A nanobody against the phage regulator AlpA

The target is AlpA, a phage transcriptional regulator from Hyphomicrobiales: MVTLPNLSLDLEKSRILNTAQTAEFIGVSVPHFRRLYRTGKVPKPIKIGERKYGWRAGDIVELLASRVREAI

The starting nanobody, numbered sequentially along its chain, is: QVQLVESGGGLVQAGGSLRLSCAASGSFSRILIEGWYRQAPGKERELVAAIVVYGDARYADSVKGRFTISRDNAKNTVYLQMNSLKPEDTAVYYCNFLINIRRGGEAVRQDYWGKGTPVTVSS

All structures and changes in binding here come from computation, not measurement.

Our first candidate changes the starting design, our initial baseline, at Ile33 to Met, Val53 to Trp and Arg109 to Leu. The old residues touch the target's Val68, Phe25 and Ile26–Gly27, respectively. Predicted affinity decreases. No reliable pose emerges, and we cannot single out one mutation.

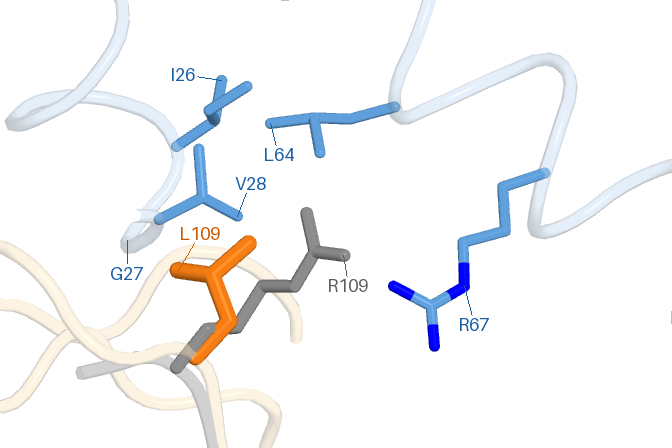
Arg109 to Leu, overlaid on the baseline pose near target Ile26, Gly27 and Arg67, with the old side chain gray, the new orange and target residues blue. Throughout, dashed lines are the polar contacts of just the one model drawn; some don't hold up in repeat predictions, and the text doesn't count them.

Next comes Tyr54 to Gly, in CDR2. The tyrosine lies against the target's Leu9, Glu12, Lys13, Phe25 and Val61, and hydrogen-bonds to Glu12. We see a decrease in predicted affinity. The placement becomes uncertain, probably because glycine has no side chain to fill that site.

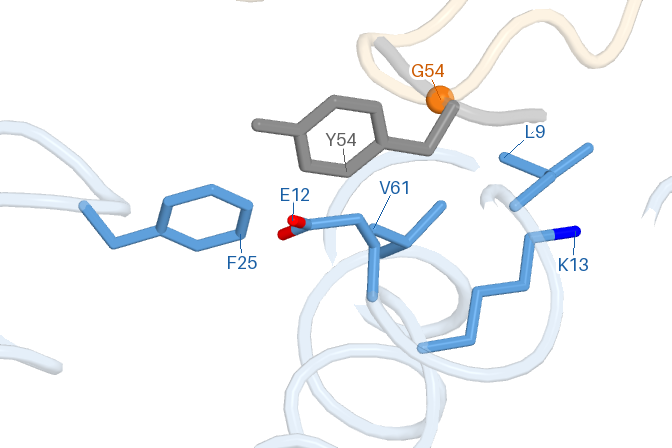
Tyr54 to Gly, among target Leu9, Glu12, Lys13, Phe25 and Val61.

Now take Leu32 to Gly, Arg58 to Gly and Glu106 to Asn. Leu32 contacts the target's Ile26 and Leu64, Arg58 forms a salt bridge with target Glu62 close to Arg69, and Glu106 grazes target Ser29. Together they decrease predicted affinity. The pose is unresolved; losing the leucine's hydrophobic contacts may contribute.

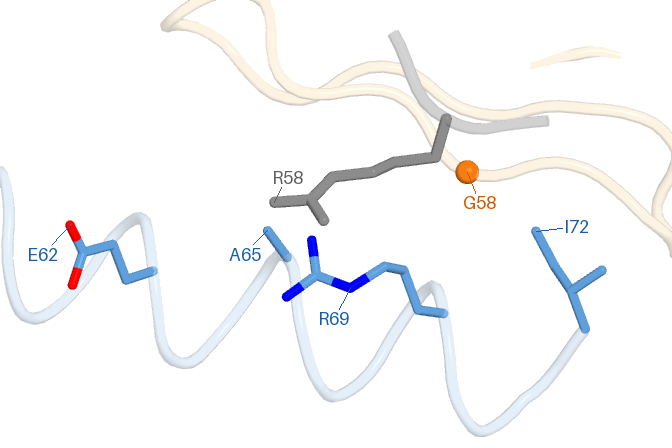
Arg58 to Gly, near target Glu62 and Arg69.

Arg58 to Asn, on its own, replaces the CDR2 arginine that pairs with the target's Glu62 and neighbours its Arg69. Predicted affinity increases, and this becomes the baseline. Asn58 rests against target Val68, while the binder's Val52 gains contact with Val68 and its framework Leu47 with Ala71. Relieving repulsion from Arg69 and fitting closer to the helix seem to outweigh the salt bridge.

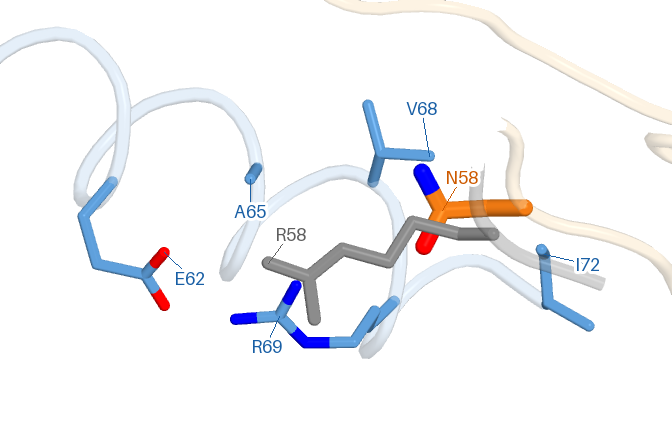
Arg58 to Asn, beside target Glu62, Val68 and Arg69.

In CDR1, Leu32 to Phe alters the side chain that meets the target's Ile26 and Leu64. The result is a large decrease in predicted affinity. The complex cannot be modelled with confidence. Both residues are hydrophobic, so the rigid ring is probably the wrong size or shape.

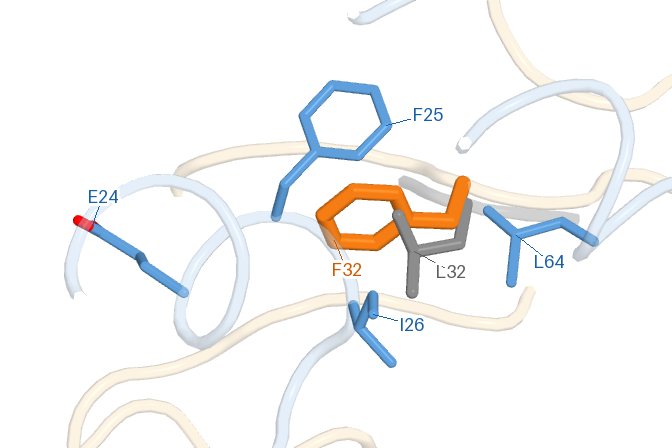
Leu32 to Phe, beside target Ile26 and Leu64.

Another candidate combines Leu32 to Thr, Val53 to Ile and Tyr59 to Asp. Leu32 sits against the target's Ile26 and Leu64, Val53 against its Phe25, and Tyr59 only brushes its Ile72. Predicted affinity decreases, with no dependable pose. A shorter, more polar residue at 32 could be a poor match, though the other mutations may matter too.

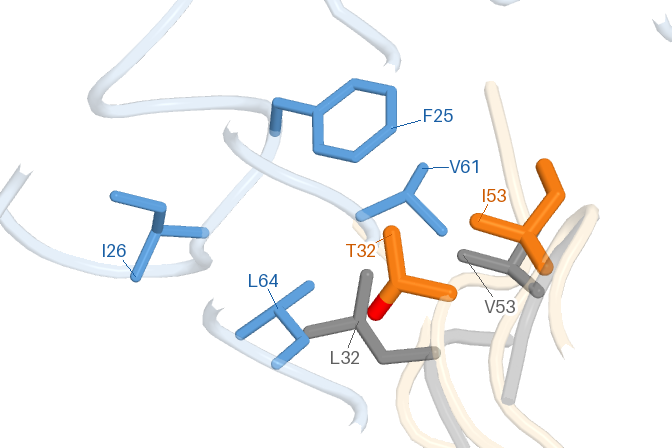
Val53 to Ile and Leu32 to Thr, near target Phe25, Ile26 and Leu64.

Moving to CDR3, we have Asn100 to Tyr. Here the asparagine hydrogen-bonds to the target backbone at Glu24, Phe25 and Gly27. Predicted affinity decreases sharply. The binder finds no convincing placement, which suggests too little room for a large ring so near that backbone.

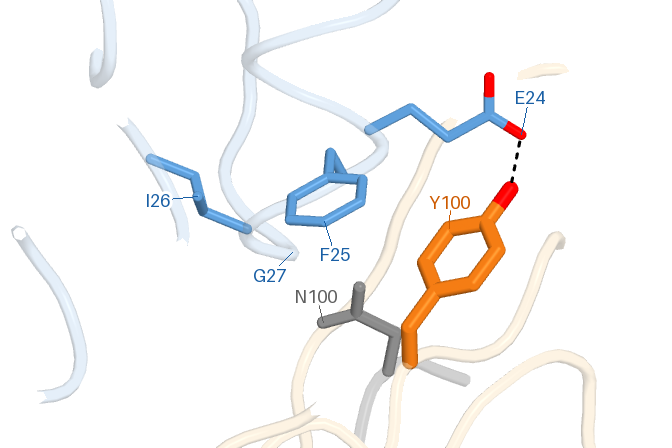
Asn100 to Tyr, beside target Glu24 through Gly27.

Glu106 to Arg reverses the charge of a CDR3 residue that, in this baseline, touches the target's Ser29. It brings a large increase in predicted affinity, and we carry it forward. Arg106 keeps that contact, and the binder's Ala107 gains a backbone hydrogen bond to target Glu24. A positive charge may suit the surroundings of that acidic residue, although Arg106 forms no salt bridge.

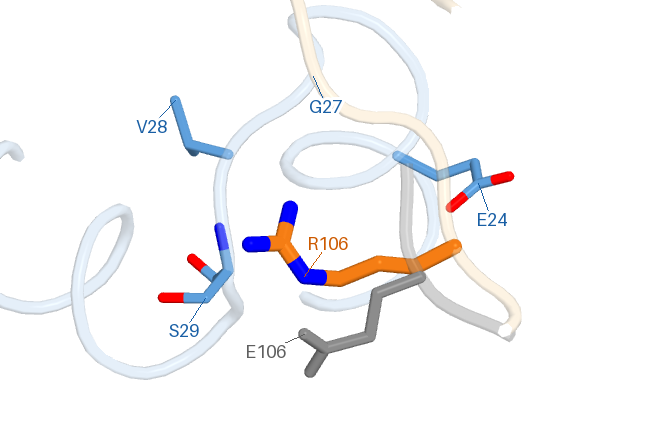
Glu106 to Arg, near target Glu24 and Ser29.

Then come Leu98 to Glu, Arg106 to Asn and Ala107 to Arg. Leu98 has no consistent contact, Arg106 touches the target's Ser29, and Ala107 lies against and hydrogen-bonds to its Glu24. Predicted affinity decreases steeply. Two salt bridges appear, from Glu98 to target Arg67 and from Arg107 to target Glu24. But position 106 disengages, the binder's Arg102 loses its own bridge to Glu24, and Leu32 leaves target Leu64. The new charge pairs apparently cannot repay the disruption.

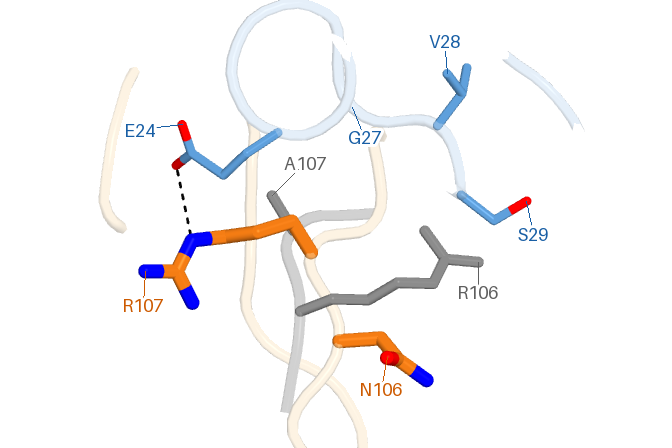
Ala107 to Arg and Arg106 to Asn, near target Glu24 and Ser29.

Consider Arg102 to His, Ala107 to His and Arg109 to Val. Arg102 forms a salt bridge with the target's Glu24, Ala107 also contacts Glu24, and Arg109 hydrogen-bonds to the target backbone at Ile26 and Gly27. Again the decrease in predicted affinity is large. With no trustworthy pose, we can only suspect the lost bridge or crowding at 107.

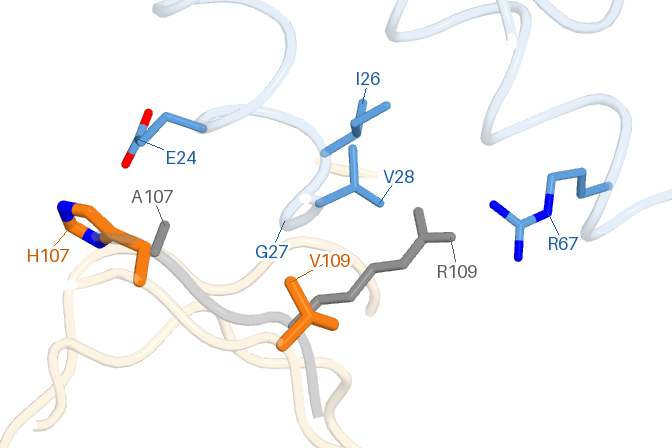
Arg109 to Val and Ala107 to His, near target Glu24, Ile26 and Gly27.

The following candidate carries Tyr54 to Pro, Asn58 to Leu and Ala107 to Thr. Tyr54 occupies the site around the target's Leu9 and Phe25, Asn58 meets its Val68, and Ala107 its Glu24. Predicted affinity decreases greatly, and the binding mode is unclear. Losing the tyrosine is a plausible contributor, given the earlier glycine.

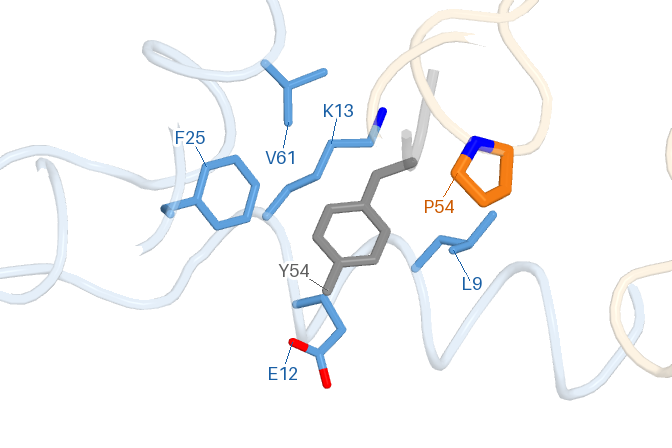
Tyr54 to Pro, overlaid on the baseline pose among target Leu9, Glu12, Lys13, Phe25 and Val61.

Ala107 to Gly removes just a methyl group from a residue nestled against the target's Glu24. That produces a large decrease in predicted affinity. The backbone hydrogen bond survives, but the close packing goes, as does the contact between Arg106 and target Ser29. Glycine probably both leaves a gap and loosens the loop.

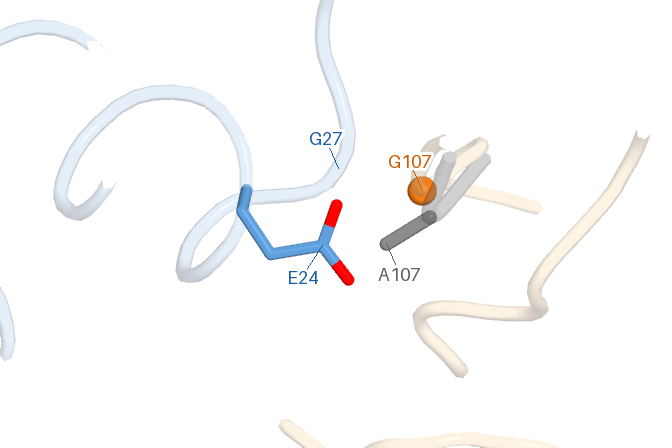
Ala107 to Gly, beside target Glu24 and Gly27.

We turn to Ser29 to Asp, Asn100 to Val and Arg109 to Gln. The binder's Ser29 has no lasting contact, Asn100 hydrogen-bonds to the target backbone at Glu24 and Phe25, and Arg109 holds the target's Ile26 and Gly27 while lying near its Arg67. Predicted affinity increases, giving a new baseline.

Val100 now lies against target Ile26 and Gly27, and the binder's Arg30 takes over the hydrogen bonds to Glu24 and Phe25. Gln109 keeps the arginine's bonds without its repulsion from Arg67. These gains plausibly outweigh Asp29's nearness to acidic Glu24 and the loss of Arg106's contact and Ala107's hydrogen bond, but no one mutation can take the credit.

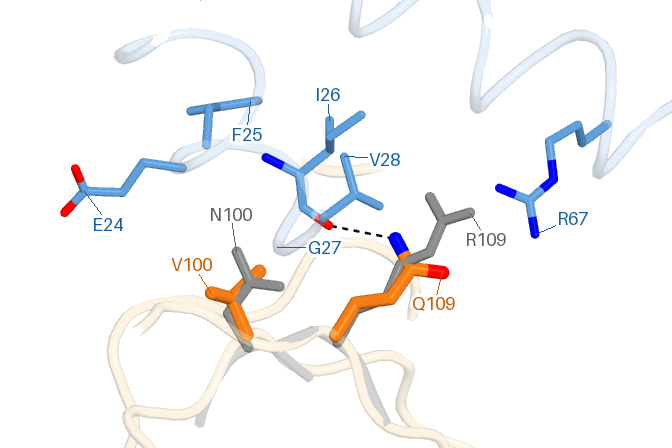
Arg109 to Gln and Asn100 to Val, near target Ile26, Gly27 and Arg67.

Now we see Arg30 to Glu, Tyr54 to His and Asn58 to Leu. Arg30 bonds to the target backbone at Glu24 and Phe25, Tyr54 sits by its Glu12 and Phe25, and Asn58 touches its Val68. There is a steep decrease in predicted affinity. No pose is well supported. Glutamate cannot donate the arginine's hydrogen bonds and may repel Glu24, though that is only one possible cause.

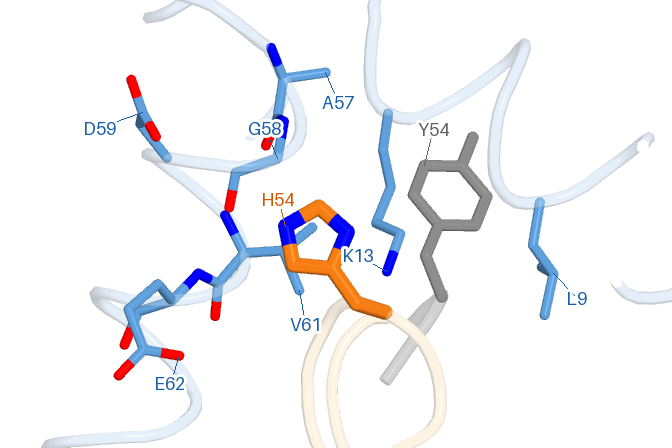
Tyr54 to His, overlaid on the baseline pose near target Leu9, Lys13 and Val61.

What does Tyr54 to His do alone, replacing a ring that touches the target's Leu9, Glu12, Lys13, Phe25 and Val61? Predicted affinity decreases, though less than with the three mutations together. His54 keeps Leu9 and makes a backbone hydrogen bond to Lys13, but loses Glu12, Phe25 and Val61. The smaller ring seems unable to span the site.

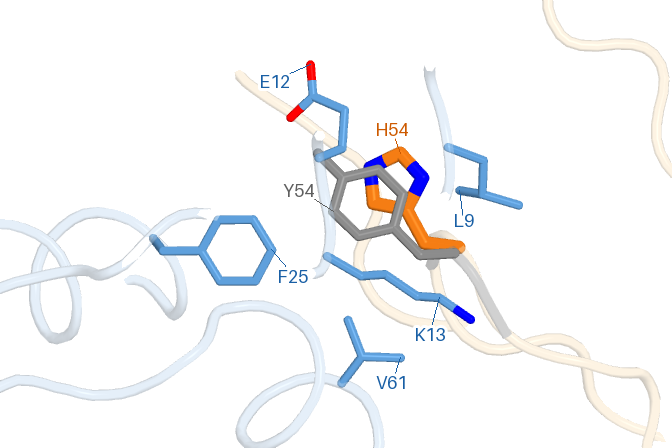
Tyr54 to His, among target Leu9, Glu12, Lys13, Phe25 and Val61.

Take Arg30 to Gln, Tyr59 to Leu and Arg102 to Pro. Arg30 bonds to the target backbone at Glu24 and Phe25, Tyr59 skims its Ile72, and Arg102 pairs with its Glu24. For this candidate, predicted affinity decreases. Gln30 still touches Phe25 but lacks the hydrogen bonds, Pro102 makes no stable contact, and Leu59 stays marginal. Weakening the hold on Glu24 from two sides is the likely explanation.

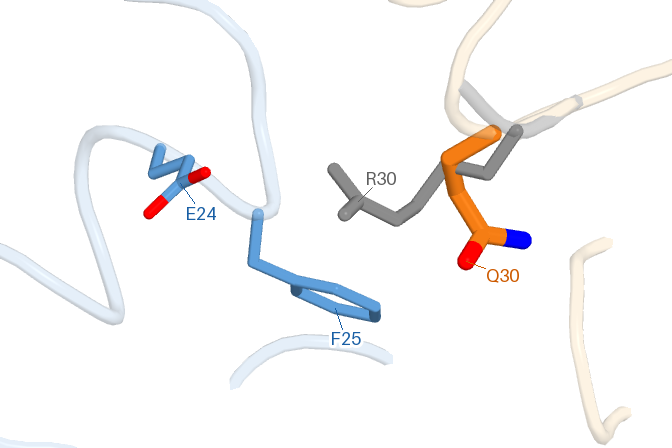
Arg30 to Gln, beside target Glu24 and Phe25.

The best design therefore carries Ser29 to Asp, Arg58 to Asn, Asn100 to Val, Glu106 to Arg and Arg109 to Gln. Its interface is confidently modelled, and its predicted affinity is far above the starting design's.

Its sequence is: QVQLVESGGGLVQAGGSLRLSCAASGSFDRILIEGWYRQAPGKERELVAAIVVYGDANYADSVKGRFTISRDNAKNTVYLQMNSLKPEDTAVYYCNFLIVIRRGGRAVQQDYWGKGTPVTVSS

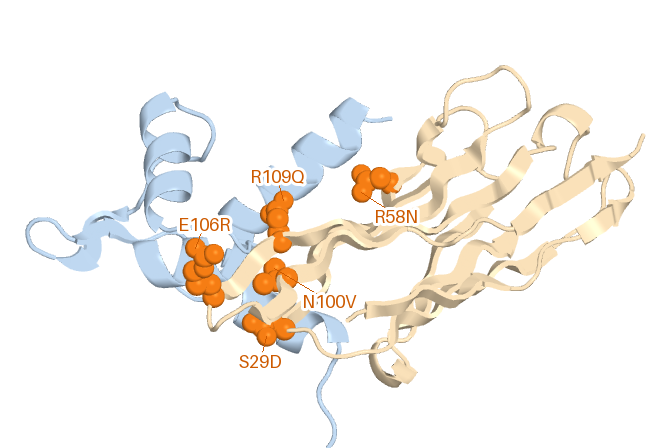
The whole final complex, with the target pale blue, the binder pale orange and the mutated side chains as orange spheres.

So what does this target want? The predictions favor a hydrophobic face against its helices: the binder's Leu32 on Ile26 and Leu64, Val53 on Phe25, and Ile33, Leu47, Ala50 and Val52 along Leu64 through Ile72. Position 54 calls for tyrosine, whose ring fills its site while hydrogen-bonding to Glu12.

Around the target's Glu24 through Gly27, they favor Arg30 and Gln109 for backbone hydrogen bonds, Arg102 for a salt bridge, arginine at 106, alanine at 107 and a compact residue such as valine at 100. Near the target's Arg69 and Arg67, they lean toward neutral amides at 58 and 109. They argue against large rings at 32 and 100, glycine at 54 and 107, and new salt bridges that come at the cost of existing contacts.